# Mutating a minibinder against the arsenical resistance operon trans-acting repressor

The target was the arsenical resistance operon trans-acting repressor from Bacillota.

Target sequence: MLNIEIYEEAMCCSTGVCGPEPDETLIKTNQINEYLKQNQIEVQRYNMNNNPNEFIQNKEVIRLIQEKGDEVLPITFIEGNIAKTGAYITQEEADEIITVNQMRNGGCCGGDGCC

Starting binder: SRLEEMKEIIEEVLEEYVSMFFPYAPGIERIVDLVREKAYEKIERILRELRERGKEEKLTEEDMVEIVRKNVLMLFLLYIPFDFIEEAEEEANN

Predicted structure:
Amino acid sequence: MLNIEIYEEAMCCSTGVCGPEPDETLIKTNQINEYLKQNQIEVQRYNMNNNPNEFIQNKEVIRLIQEKGDEVLPITFIEGNIAKTGAYITQEEADEIITVNQMRNGGCCGGDGCC
Amino acid sequence: SRLEEMKEIIEEVLEEYVSMFFPYAPGIERIVDLVREKAYEKIERILRELRERGKEEKLTEEDMVEIVRKNVLMLFLLYIPFDFIEEAEEEANN
């Protein structure tokens, strides 16, 4: 099963101290991640408040943050490789990931006669 | 005051994160001192901005903890030497 890992900035929104309006972006991202899961893709999400050790343990995350600052978040990894930085994946990108995953796994119809 | 409360939380979070991330890291005190200094500066700025918007008194203890945990982790990520992480990881895998 193809694995996606998302490292994202913390939500500290109970006071409105955190930046811009996150509600629509977070709702959309949750919907896209559920869509990926429904298509045989594993999605793991790590945030800075609840998952500090996962950030420290990932040298690529540390390197990106040290090179580019916190603007590099969110970071999406596909199969351990950097796929996107600075923004969540879009619906179009999710469709592409699913399509590529199906091609790797032998096709869209179980390999015996979709086409 | 909120500042004093948040400085106490910073000290608690620093101790927690050092124990969790770097249990066998001689020399970590230099990095911890830098992170502490930057965290105090960041929290003072955050509280000033909240005071200007009239929201400082609305901070809960949970809010303060969340703000501190995020900012302390980010500061470790920004300032920890990469070689230091490799050395600590090798010892943990031993």

Every structure and outcome below was a computed prediction, with nothing measured in a lab.

## 1. L78T

L78T scored about level with the starting design, which remained the incumbent. In the binder's third helix, Leu78 had rested against target Ile65, whereas the smaller threonine only grazed Ile65 and Gln66. That hydrophobic contact apparently contributed little.

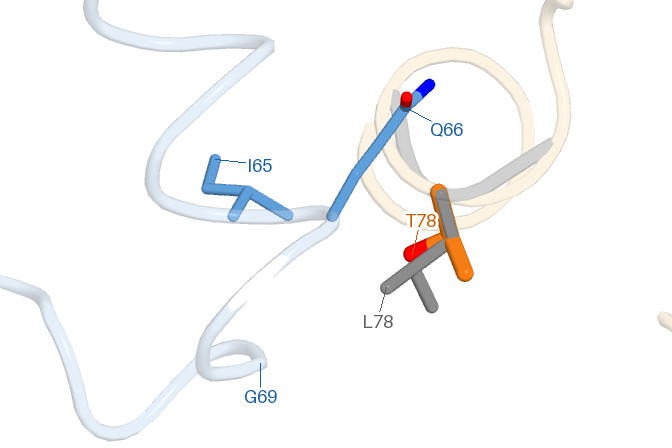
L78T beside target Ile65 and Gln66, with the old side chain in gray, the new one in orange and target residues in blue. Throughout, dashed lines are the polar contacts of just the one model drawn; some don't hold up in repeat predictions, and the text doesn't count them.

## 2. L73M

L73M made a poorer predicted binder. Leu73, also in helix 3, had nestled among target Met48, Pro52, Phe55 and Ile56. Methionine missed Phe55, and binder Leu77 lost target Ile56. New hydrogen bonds elsewhere did not compensate, suggesting that this hydrophobic patch preferred leucine's branched shape.

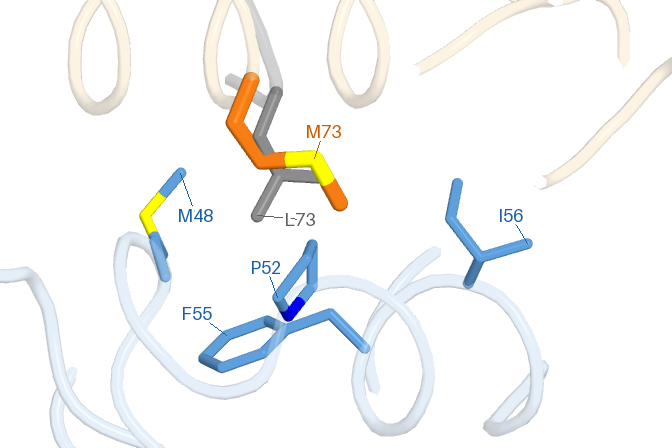
L73M with target Met48, Pro52, Phe55 and Ile56.

## 3. L73F

The L73F candidate scored below the incumbent. Phenylalanine kept leucine's partners, but binder Leu77, one turn along, lost target Phe55, Ile56 and Ile62. The larger ring may have fitted at its neighbor's expense.

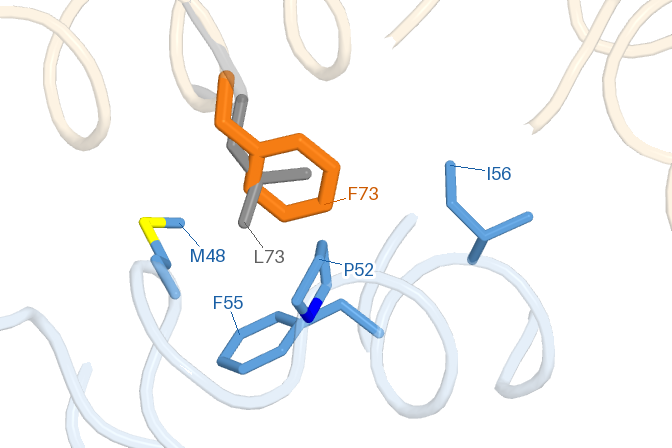
L73F among target Met48, Pro52, Phe55 and Ile56.

## 4. D63E

D63E left the score essentially unchanged and was not kept. Asp63, early in binder helix 3, had hydrogen-bonded to target Ser14 and touched Thr15. The longer glutamate touched both without the hydrogen bond, which therefore seemed dispensable.

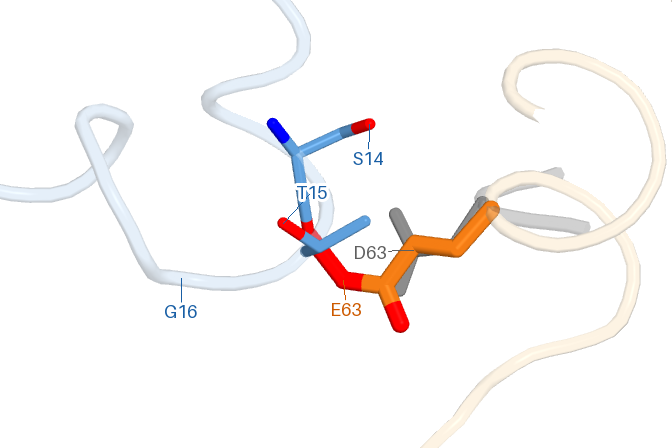
D63E near target Ser14, Thr15 and Gly16.

## 5. E66R+K70R

E66R+K70R was predicted to stabilize the complex and became the incumbent. In binder helix 3, Arg66 kept the backbone hydrogen bond to target Asn49 and added packing against it. Lys70 had formed a salt bridge with target Glu9 and touched Ala10. Arg70 retained both, added a salt bridge to target Asp70 and reached Met48.

Arginine's broad charged tip plausibly suited the pair of acids, and replacing Glu66 also made this face more positive. Neither mutation was tested alone, so the credit belonged to the pair.

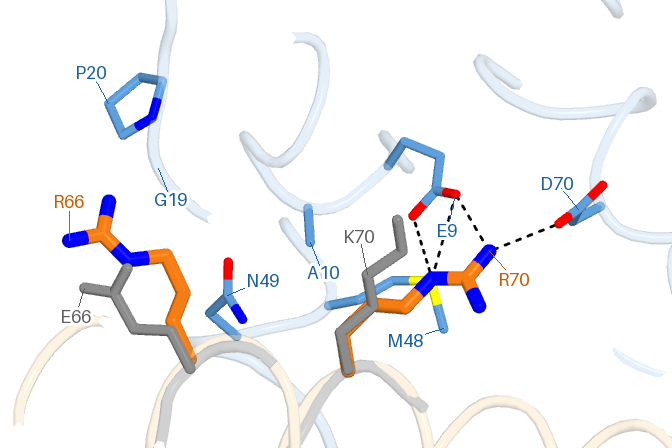
E66R+K70R with target Glu9, Ala10, Met48, Asn49 and Asp70.

## 6. F21Y+L78I

F21Y+L78I was far inferior by the score. Tyr21 in binder helix 1 kept phenylalanine's contacts with target Pro52, Asn53 and Ile56, while Ile78 only skimmed target Ile65 and Gln66. Binder Met20, Arg69 and Leu73 lost their respective contacts with target Asn53, Asn49 and Phe55. The added hydroxyl or the altered branching may have shifted the binder, but their effects could not be separated.

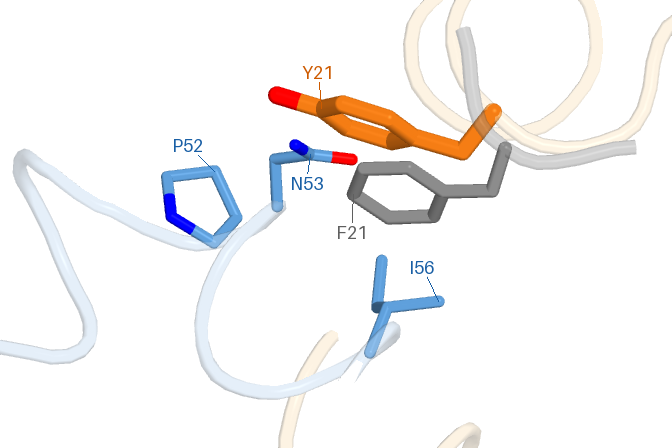
F21Y beside target Pro52, Asn53 and Ile56.

## 7. K42R

K42R made no appreciable difference to the score, and the incumbent stayed. Neither lysine nor arginine at this position in binder helix 2 made lasting contact with the target, and the charge was conserved.

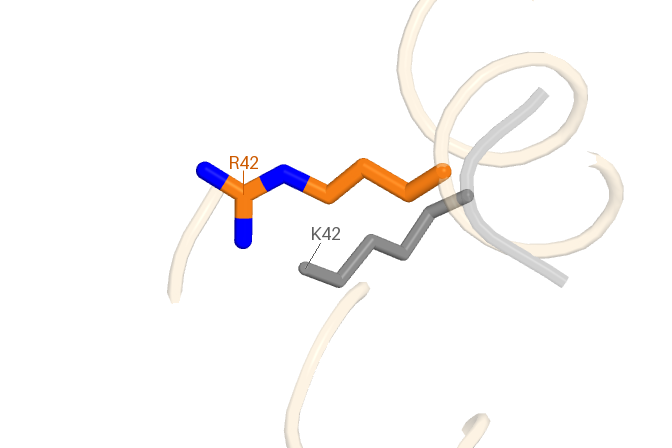
K42R, with no target residue near enough to draw.

## 8. I31L

I31L scored above the incumbent and was carried forward alongside E66R+K70R. Position 31, in binder helix 2, had no persistent target contact before or after. Elsewhere, binder Ile46 gained contact with target Thr15, binder Ile80 reached target Ile62, and binder Leu78 formed a backbone hydrogen bond to target Gln66. The effect was presumably indirect, perhaps through internal packing or leucine's greater preference for helices.

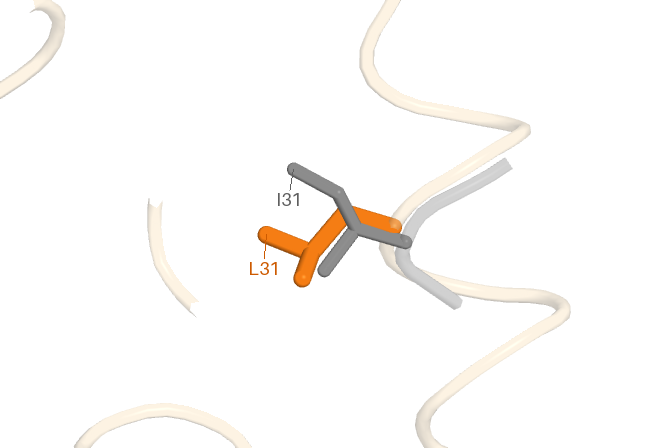
I31L, with no target residue within drawing range.

## 9. R53T+L73F

R53T+L73F was expected to hurt binding. Threonine removed the faint contact between Arg53, in binder helix 2, and target Thr15. Phe73 added target Ile56 to leucine's partners, but binder Tyr17, Met20 and Arg69 lost their contacts with target Pro52, Asn53 and Asn49, respectively. Since L73F alone had also lowered the score, the ring was the likelier cause.

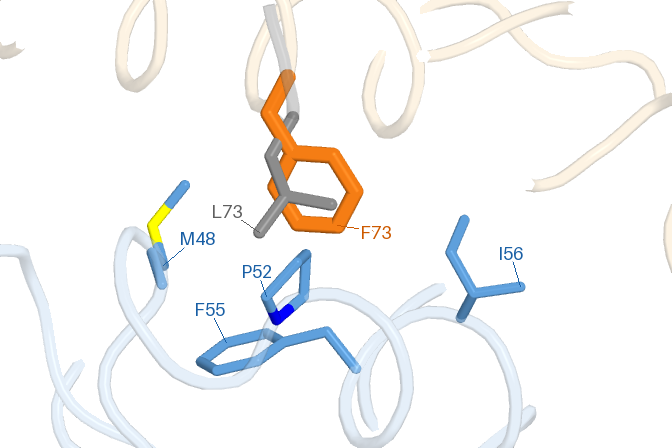
L73F against target Met48, Pro52, Phe55 and Ile56.

## 10. R70H+I80Y

R70H+I80Y roughly tied with the incumbent and was not adopted. Binder His70 touched target Glu9, Cys13, Ser14 and Met48 but lacked arginine's salt bridges. In the loop after helix 3, Tyr80 kept isoleucine's contacts with target Ile62 and Gln66 and added Ile56. A gain may have offset a loss, or both mutations may have mattered little.

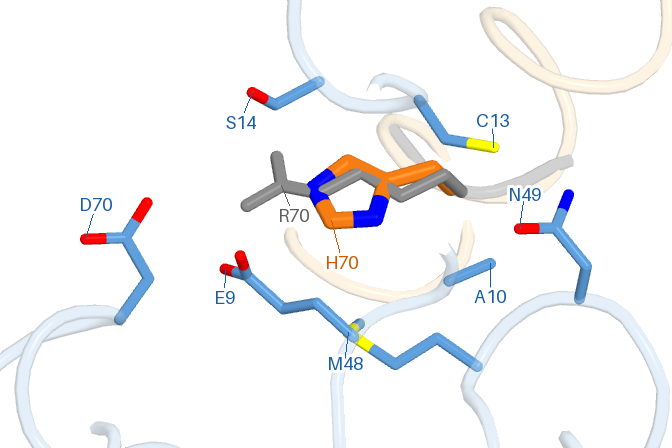
R70H with target Glu9, Cys13, Ser14, Met48 and Asp70.

## 11. E89I

With E89I the score held about steady, so the incumbent stood. Glu89 in binder helix 4 had formed a salt bridge with target Lys59, and isoleucine leaned against that lysine instead. Contact with lysine's hydrocarbon stem may have substituted for the charge pair.

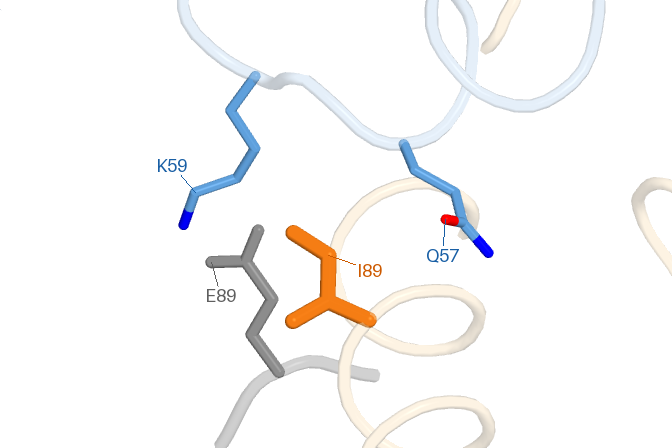
E89I near target Gln57 and Lys59.

## 12. L73Q

L73Q produced a far poorer predicted binder. Binder Leu73 had sat against target Met48, Pro52 and Phe55, but this candidate could not be placed reliably on the target, leaving its contacts unknown. Burying a polar amide in that nonpolar patch was probably costly.

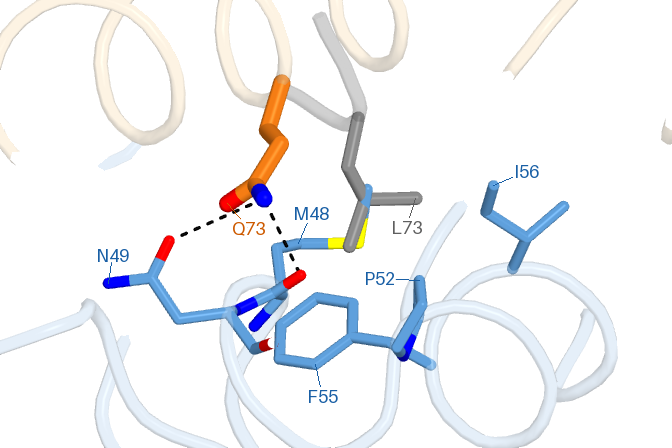
L73Q with target Met48, Pro52, Phe55 and Ile56.

## 13. I46V+E89I

I46V+E89I was neutral by the score and was set aside. Shortening Ile46 in binder helix 2 removed its contact with target Thr15. Ile89 again traded the salt bridge to target Lys59 for packing, and binder Ile80 gained target Ile56. Neither lost interaction appeared essential.

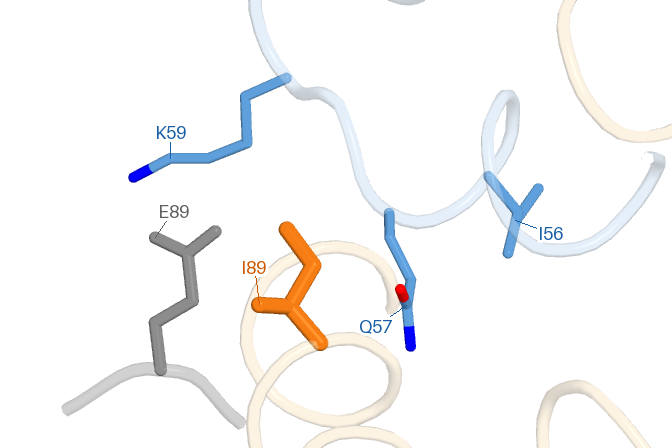
E89I near target Ile56, Gln57 and Lys59, with the old binder overlaid on the new pose.

## 14. F82E+E86D

F82E+E86D scored on a par with the incumbent and did not replace it. In binder helix 4, Phe82 had lain against target Lys59 and Ile62, whereas glutamate found no stable partner. Asp86 formed a salt bridge with Lys59 that Glu86 had not, possibly making up for the missing ring.

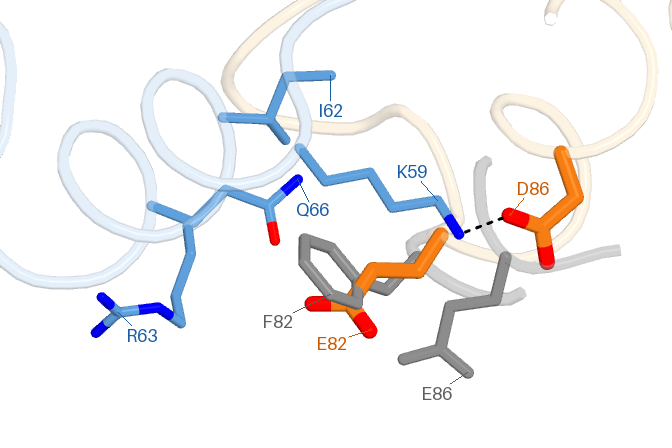
F82E+E86D beside target Lys59, Ile62, Arg63 and Gln66.

## 15. F21H

F21H was predicted to destabilize the complex. Histidine hydrogen-bonded to target Asn53 and still touched Ile56, but gave up Pro52. Binder Met20, Arg69 and Arg70 also lost their respective contacts with target Asn53, Asn49 and Met48. The new hydrogen bond seemed a poor exchange for phenylalanine's larger nonpolar face.

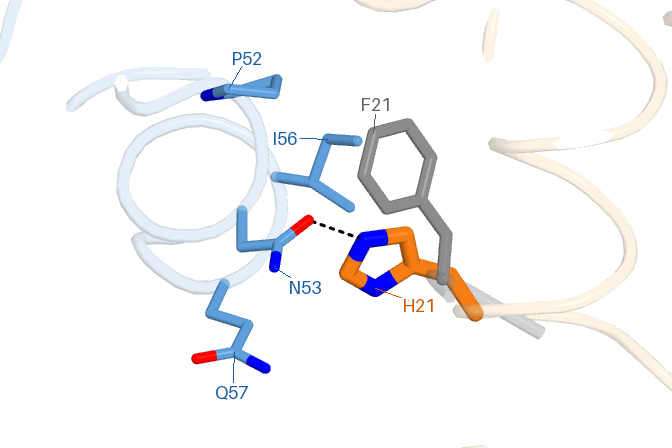
F21H with target Pro52, Asn53 and Ile56.

## 16. F76Y+L77K

F76Y+L77K scored far below the incumbent. In binder helix 3, Phe76 had only brushed target Ile56, while Leu77 had fitted among target Phe55, Ile56, Ile62 and Ile65. No trustworthy bound arrangement emerged for the candidate. Placing a charge in that hydrophobic cluster was the more plausible problem, although L77K was not tested alone.

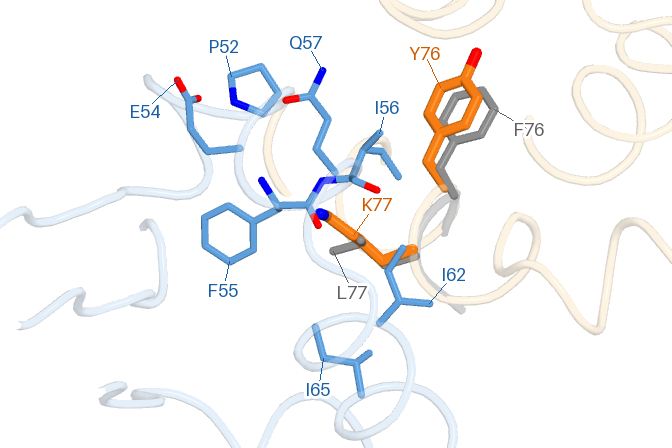
F76Y+L77K overlaid on the earlier design's pose, near target Phe55, Ile56, Ile62 and Ile65.

## 17. L73S

L73S was expected to hurt binding badly. Serine retained target Met48 but lost Pro52 and Phe55, and binder Tyr17 and Phe21 also came away from Pro52. The small polar side chain probably left the patch poorly covered.

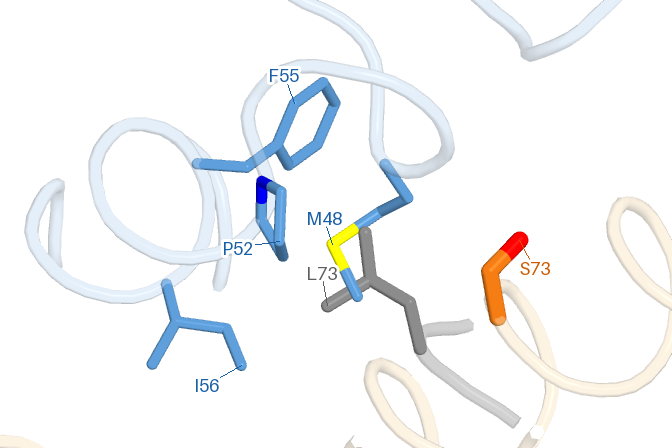
L73S among target Met48, Pro52, Phe55 and Ile56.

## The final design and what the predictions favored

The best design carried I31L+E66R+K70R and scored far above the start.

Final binder: SRLEEMKEIIEEVLEEYVSMFFPYAPGIERLVDLVREKAYEKIERILRELRERGKEEKLTEEDMVRIVRRNVLMLFLLYIPFDFIEEAEEEANN

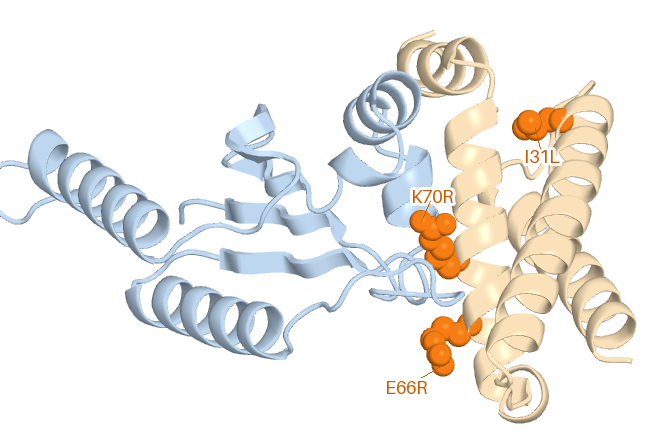
The final complex, with the target in pale blue, the binder in pale orange and the side chains of I31L+E66R+K70R as orange spheres.

Above all, the predictions favored well-fitted nonpolar side chains over the target surface formed by Met48, Pro52, Phe55, Ile56, Ile62 and Ile65. Binder position 73 did best with leucine: methionine and phenylalanine scored lower, and glutamine and serine far lower. Phenylalanine at 21 and leucine at 77 also looked worth preserving, with polar or charged replacements best avoided, although the evidence for position 77 came from a double mutation.

Beside that surface, the predictions favored arginines at binder positions 66 and 70 together, facing target Asn49, Glu9 and Asp70. The level result for R70H+I80Y cautioned against treating those salt bridges as indispensable. Leucine at binder position 31 was also preferred despite having no steady target contact, so positions outside the interface deserved attention too.

Binder positions 46, 63, 78, 82, 86 and 89 each tolerated a substitution, alone or in a pair, without improving the score. The predictions left room to vary these, but did not reward extra hydrogen bonds gained at the cost of the central hydrophobic fit.